Biochemist: The target is a bAvd-like domain-containing protein: MTMSPEGAPRQRGLVLLNKAEKLIIDLAPTIDKVPKHQRYRYAARLEDALWDLVARIIEAVASGQKSKIYRIEEQLRFIHSLLRHGAERKLVRPARVGEAAQQLREIGAMIGAWRKRLQ

The starting binder is a nanobody: DVQLVESGGGLVQAGGSLRLSCAASGFTFDVYSMYWGRQAPGKGREWVSGILGERGAKAYAKSVKGRFTISRDNAKNTLYLQMNNLKPEDTALYYCARPVYGPDLELYWGQGTQVTVSS

Computed backbone of the complex, before any changes:
């Protein structure tokens, strides 16, 4: 189990997959509260995007390929865009978007570091 | 020691059904998210389905959504994948996986169970 940064001090680290799973868990109440008229137009789209993030992480870990990491970075930007649009349309509370945006930034930082290690 | 042992694979005709099992040991099963992946000959391993540990939320790859159902029995430390309406493109070695929650970016994988869908 050797995807940790080489030479970095070992400490209780943040597991990338765990953070993506936590994002799904944290946003589930928001998704569940989306009005019925927006369920398939917005809520389902957001939920699918969050699970696609998980899938892309798993596939990148399985392959070790840098190209798979770029696909994760693209998905992070897409999720952030969906959250901003949700807030603009009053489907997601602004405080929740702020919390999720922080989580996305943390994931993005880990992805960037991982990408650089795979050069 | 963490162990994941898949079973239930076999040869089945297109349109048929199979139920895969993954017997887990060496960890506290009910708190971990669990995943199914598959690998067709000459291809990379792809994510098929996931089930979260805390809320039991489930998700599926687009190619299997509506045909496959993931479930778990925490009393038996067993993960399941019910596969209906099987297609030749579902032919693959199917693996269950448990994430590593720690500094490493890795998954524990079982050895897999072969599913072969004919004509």
């Amino acid at each position: 189990m050797t995807m940790s940064p080489e030479g970095a001090p070992r400490q209780r680290g943040l597991v990338l997959l765990n953070k993506a799973e936590k994002l799904i868990i944290d946003l589930a109440p928001t998704i569940d509260k989306v009005p019925k008229h927006q369920r398939y137009r917005y809520a389902a789209r957001l939920e699918d995007a969050l699970w696609d993030l998980v899938a892309r992480i798993i596939e990148a870990v399985a392959s070790g390929q840098k190209s798979k990491i770029y696909r994760i970075e693209e998905q992070l930007r897409f999720i952030h865009s969906l959250l901003r649009h949700g807030a603009e349309r009053k489907l997601v509370r602004p405080a929740r978007v702020g919390e999720a945006a922080q989580q996305l930034r943390e994931i993005g930082a880990m992805i960037g570091a991982w990408r650089k290690r795979l050069q | 020691d963490v162990q994941l042992v898949e079973s239930g694979g076999g040869l089945v005709q297109a349109g048929g059904s199979l139920r895969l099992s993954c017997a887990a040991s060496g960890f506290t099963f009910d708190v971990y998210s669990m995943y199914w992946g598959r690998q067709a000959p000459g291809k990379g391993r792809e994510w098929v389905s996931g089930i979260l540990g805390e809320r039991g939320a489930k998700a599926y790859a687009k190619s299997v959504k509506g045909r496959f159902t993931i479930s778990r029995d925490n009393a038996k430390n067993t993960l399941y994948l019910q596969m209906n309406n099987l297609k030749p493109e579902d032919t693959a070695l199917y693996y269950c996986a448990r994430p590593v929650y720690g500094p490493d970016l890795e998954l524990y994988w079982g050895q897999g169970t072969q599913v072969t869908v004919s004509s």

Where do they meet?

Structural biologist: On a mostly helical surface. With each chain numbered sequentially, not by an antibody scheme, binder S33, Y35 and Y101 hydrogen-bond to target E21, while binder W47, L52 and A59 gather around target W51. All structures and binding changes here are computed predictions, not laboratory measurements.

Biochemist: Each trial modifies the best design so far, the reference. Is binding lost with L52D+A57L?

Structural biologist: Yes, predicted binding declines sharply. In CDR2, L52 rests against target E21, I25 and W51, while A57 grazes W51. The variant cannot be placed reliably. A carboxylate beside E21 may be unfavorable, but this trial cannot separate the mutations.

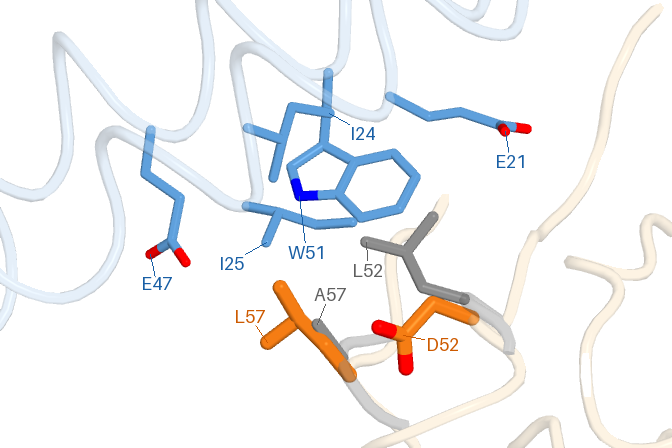
L52D+A57L overlaid on the earlier pose near target E21, I25 and W51, with old side chains gray, new ones orange and target residues blue. Throughout, dashed lines are the polar contacts of just the one model drawn; the text goes by what most predictions agree on, which may be fewer bonds.

Biochemist: Does the L105P variant hold on more tightly?

Structural biologist: Seemingly yes, by prediction, and it becomes the reference. This CDR3 proline keeps leucine's contacts with target L16 and W114 and adds V61. The pose shifts, and binder D104 gains a salt bridge to target R117. Proline may restrain the loop in a useful shape.

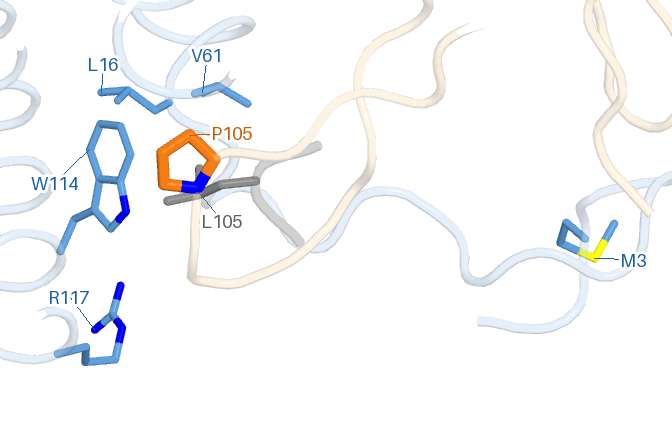
L105P beside target L16, V61, W114 and R117.

Biochemist: True or false: A57M+D104K would boost affinity.

Structural biologist: True, predicted affinity rises, and both mutations carry forward. The longer M57 reaches target I24 and A28, and binder E54 meets target I25. K104 gives up the R117 salt bridge and finds no lasting partner. Added packing may outweigh that loss, though neither mutation can be credited alone.

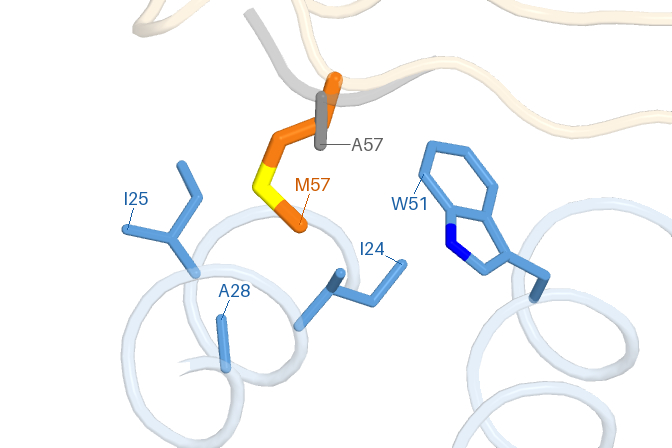
A57M beside target I24, I25, A28 and W51.

Biochemist: If Y101L were the only difference from the reference, would binding stay the same?

Structural biologist: No, it is expected to decrease. The CDR3 tyrosine now lies against target Q11 and N18, hydrogen-bonding to the latter. Leucine touches V15 instead, and its side chain cannot hydrogen-bond, which may explain the decline.

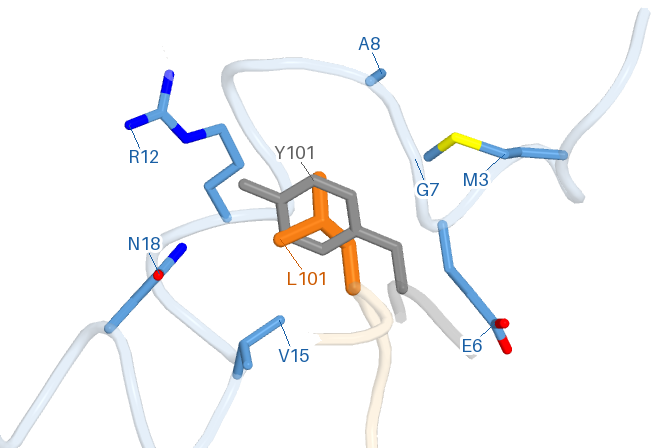
Y101L near target R12, V15 and N18.

Biochemist: Would A59V bind more weakly or more strongly?

Structural biologist: Much more weakly, the prediction says. Either residue at this CDR2 position meets target W51, but with valine the pose moves. Binder Y35, R45 and W47 lose target V54, A62 and W51, respectively, although binder M57 gains W51. The branched side chain probably needs more room than is available.

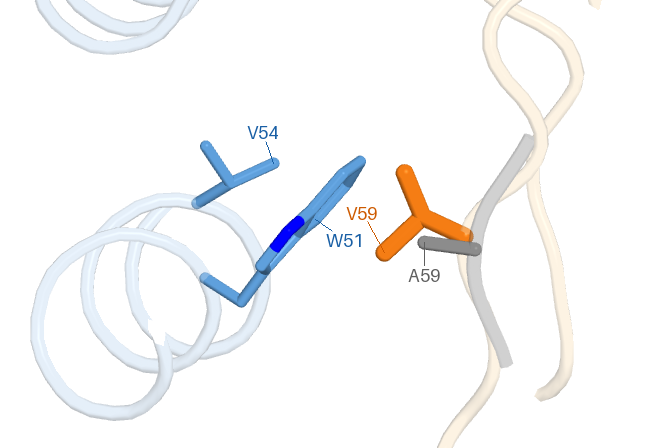
A59V near target W51 and V54, with the old binder overlaid on the new pose.

Biochemist: Does P105I improve binding?

Structural biologist: No, modelled binding worsens. In the current reference proline contacts target W114, and isoleucine keeps that while adding L16, so contacts don't explain the loss. Since proline outperforms both leucine and isoleucine, its backbone constraint may matter more than hydrophobic bulk.

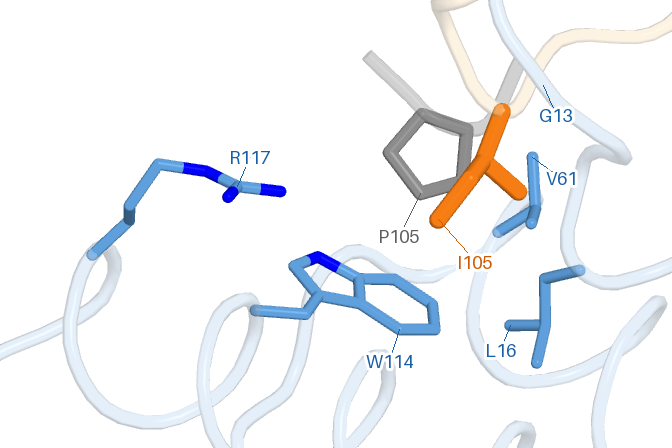
P105I beside target L16, V61 and W114.

Biochemist: Is binding lost with Y101D?

Structural biologist: No, a gain is predicted, making this the reference. Aspartate trades target Q11 and N18 for contact with R12 and a hydrogen bond to the G13 backbone. Binder V31 and Y32 also settle against R12, and binder P99 against G13, though some helix contacts disappear. A short, negative hydrogen-bond acceptor plausibly suits this arginine-bearing loop.

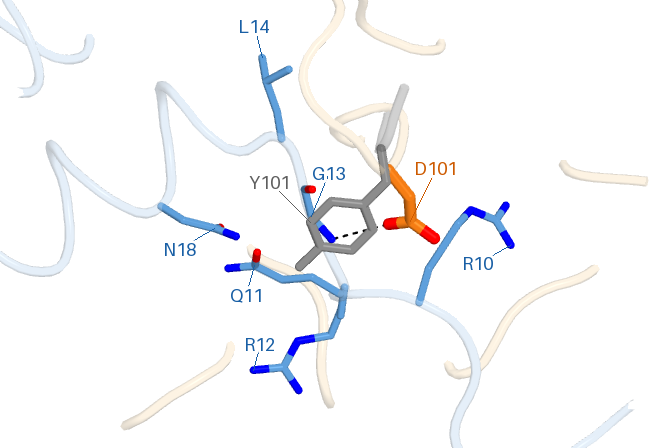
Y101D near target Q11, R12, G13 and N18.

Biochemist: Does Y32Q grip the target more tightly?

Structural biologist: Seemingly not; its computed grip loosens greatly. The CDR1 tyrosine leans on target R12, whereas glutamine makes no persistent contact. Binder V31 also loses R12, and binder P99 loses target G13. The broad aromatic ring may help hold that target loop in place.

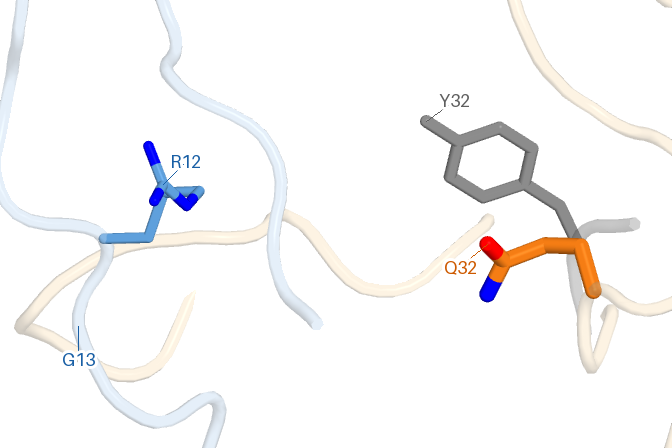
Y32Q beside target R12 and G13.

Biochemist: True or false: L52D+K104D would raise affinity.

Structural biologist: False; predicted affinity falls steeply. D104 restores the salt bridge to target R117 and touches W114, but D52 abandons leucine's contacts with E21, I25 and W51. The binder shifts, and its S33 and Y35 lose their hydrogen bonds to E21, as its W47 does to target E59. The regained salt bridge apparently cannot compensate.

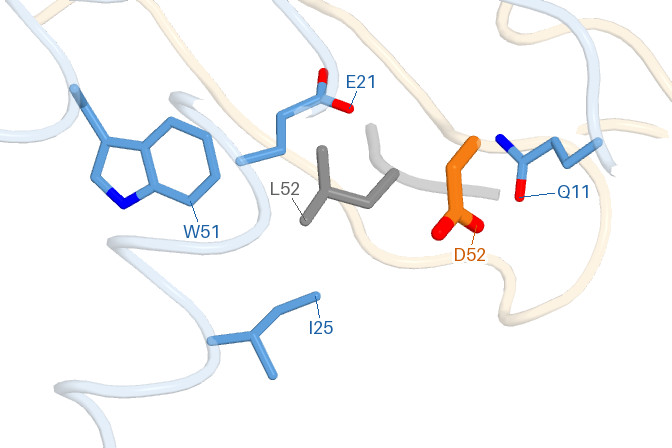
L52D near target E21, I25 and W51.

Biochemist: With Y32R+L107K as the only changes, would binding remain the same?

Structural biologist: No, a large decrease is predicted. In the reference, Y32 contacts target R12, and L107 in CDR3 covers target I58 and V61. No dependable pose emerges for the variant. Positive charge could be unwelcome beside the arginine, on the hydrophobic patch, or both.

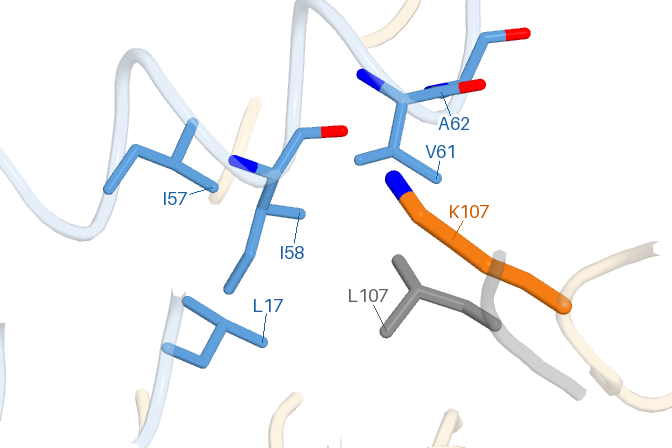
L107K overlaid on the earlier pose near target L17, I58 and V61.

Biochemist: Would L52P be weaker than the reference, or stronger?

Structural biologist: Most likely weaker, as modelled. Proline fails to keep leucine's contacts with target E21, I25 and W51. Binder S33 also loses its bond to E21, and binder K65 its salt bridge to target D48. Proline may distort CDR2 as well as shortening its reach.

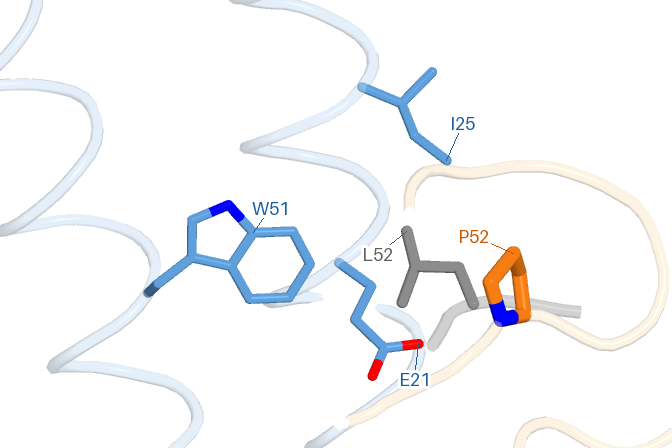
L52P beside target E21, I25 and W51.

Biochemist: Does Y32H+G102F improve binding?

Structural biologist: No, predicted binding is far worse. H32 lets go of target R12. In CDR3, G102 makes backbone hydrogen bonds with target G13 and V15; phenylalanine replaces these with packing against G13 and M110. Glycine probably allows the backbones to approach closely, but either mutation could be responsible.

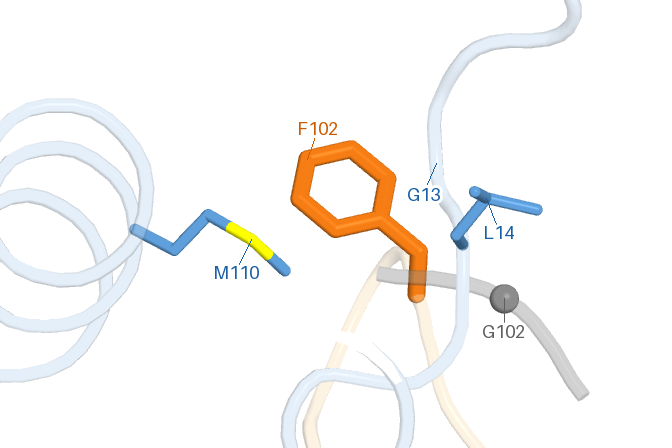
G102F near target G13, L14 and M110, with the old binder overlaid on the new pose.

Biochemist: Is binding lost with L52V?

Structural biologist: No, it is roughly preserved in the prediction, and the reference stays. Valine retains target E21 and W51 but no longer reaches I25, suggesting that a smaller hydrophobic side chain suffices.

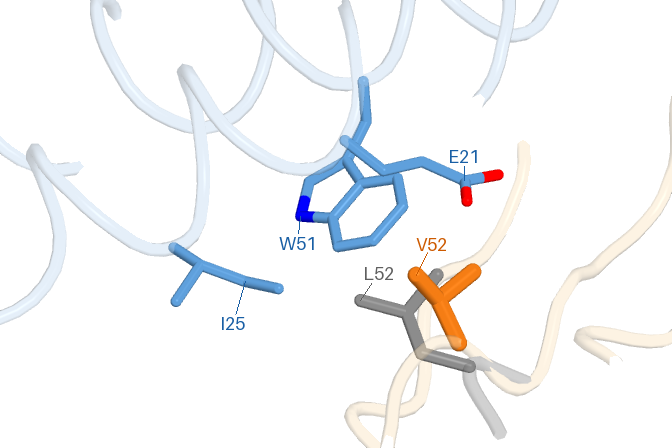
L52V beside target E21, I25 and W51.

Biochemist: Does L52D alone hold on more tightly?

Structural biologist: Seemingly not; its modelled grip loosens. Aspartate only brushes target I25 and loses E21 and W51, consistent with charge repulsion and poorer hydrophobic packing. The decline is smaller than with L52D+K104D, so K104D appears to add harm in that pairing.

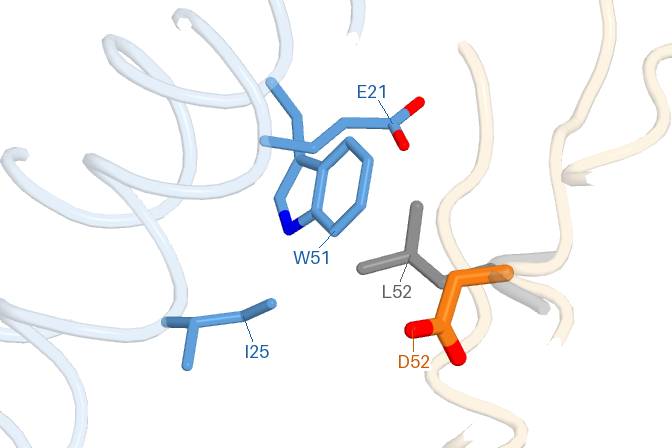
L52D beside target E21, I25 and W51.

Biochemist: True or false: L107W would boost affinity.

Structural biologist: False; computed affinity drops sharply. Leucine fits against target I58 and V61, while the tryptophan variant has no trustworthy placement. Tryptophan is also hydrophobic, so its size or shape is the likely problem.

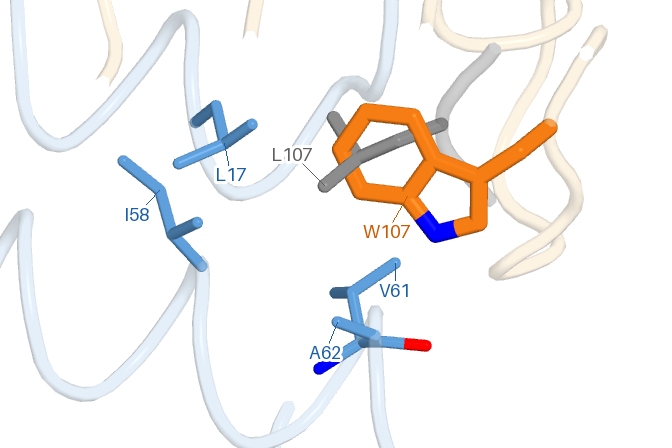
L107W near target L17, I58, V61 and A62.

Biochemist: If only L52M+K104D were changed, would binding remain the same?

Structural biologist: Yes, it is predicted to stay about level, so neither is kept. Methionine preserves leucine's contacts and adds target I24. D104, like the lysine, merely skims target L14. The charge there seems to matter little in this combination.

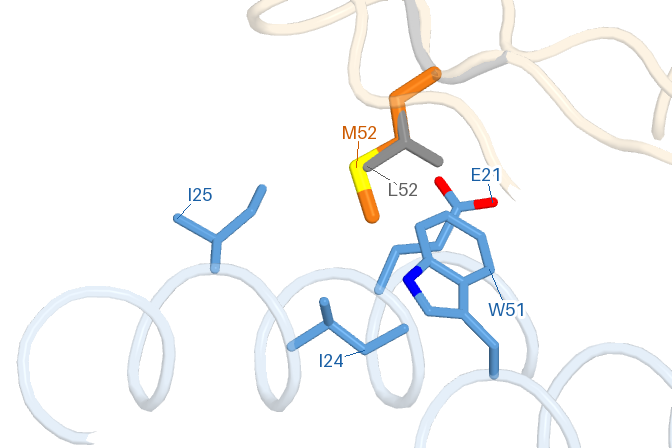
L52M beside target E21, I24, I25 and W51.

Biochemist: Would P99Y+V100L bind more weakly or more strongly?

Structural biologist: Far more weakly, by prediction. In CDR3, P99 nestles against target G13, L14 and L17, but tyrosine keeps only L17, and L100 loses valine's faint contacts. The pose changes, breaking the hydrogen bond from binder D101 to target G13. Together, the larger residues may spoil the fit between the loops.

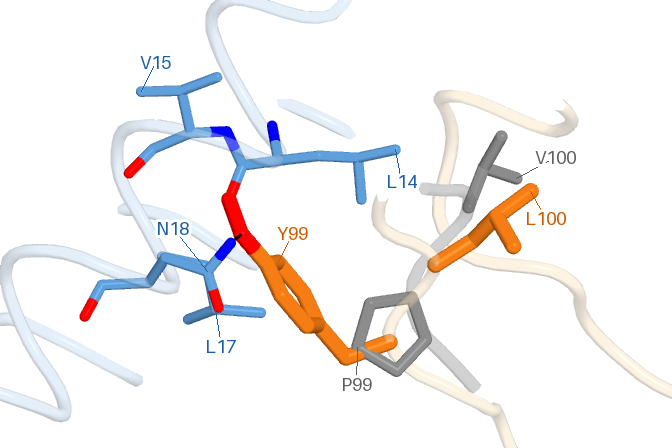
P99Y+V100L near target L14, V15 and L17, with the old binder overlaid on the new pose.

Biochemist: Which design ranks best overall?

Structural biologist: The one carrying A57M+Y101D+D104K+L105P. It has a confidently modelled interface and is predicted to bind far better than the start: DVQLVESGGGLVQAGGSLRLSCAASGFTFDVYSMYWGRQAPGKGREWVSGILGERGMKAYAKSVKGRFTISRDNAKNTLYLQMNNLKPEDTALYYCARPVDGPKPELYWGQGTQVTVSS

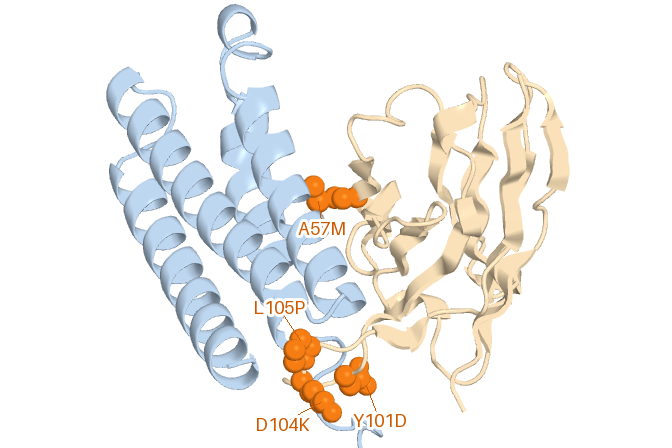
The final complex, with the target pale blue, the binder pale orange and side chains that differ from the start as orange spheres.

Biochemist: So what does this target want from a binder?

Structural biologist: Along the helices, the predictions favor hydrophobic side chains of fitting size: leucine, valine or methionine at binder position 52, a small alanine at 59 against target W51, and leucine at 107 against target I58 and V61. The best design also keeps its S33 and Y35 hydroxyls on target E21, its W47 on target A55 and I58, and its K65 paired with target D48.

At the target loop around R12 and G13, they favor binder Y32 and D101, with P99 and G102 left intact, though those two are changed only alongside other mutations. Proline is preferred at binder position 105 beside target W114, and M57 and K104 are supported as a pair. They disfavor aspartate or proline at 52, extra bulk at 59 or 107, leucine at 101, and replacing the tyrosine at 32.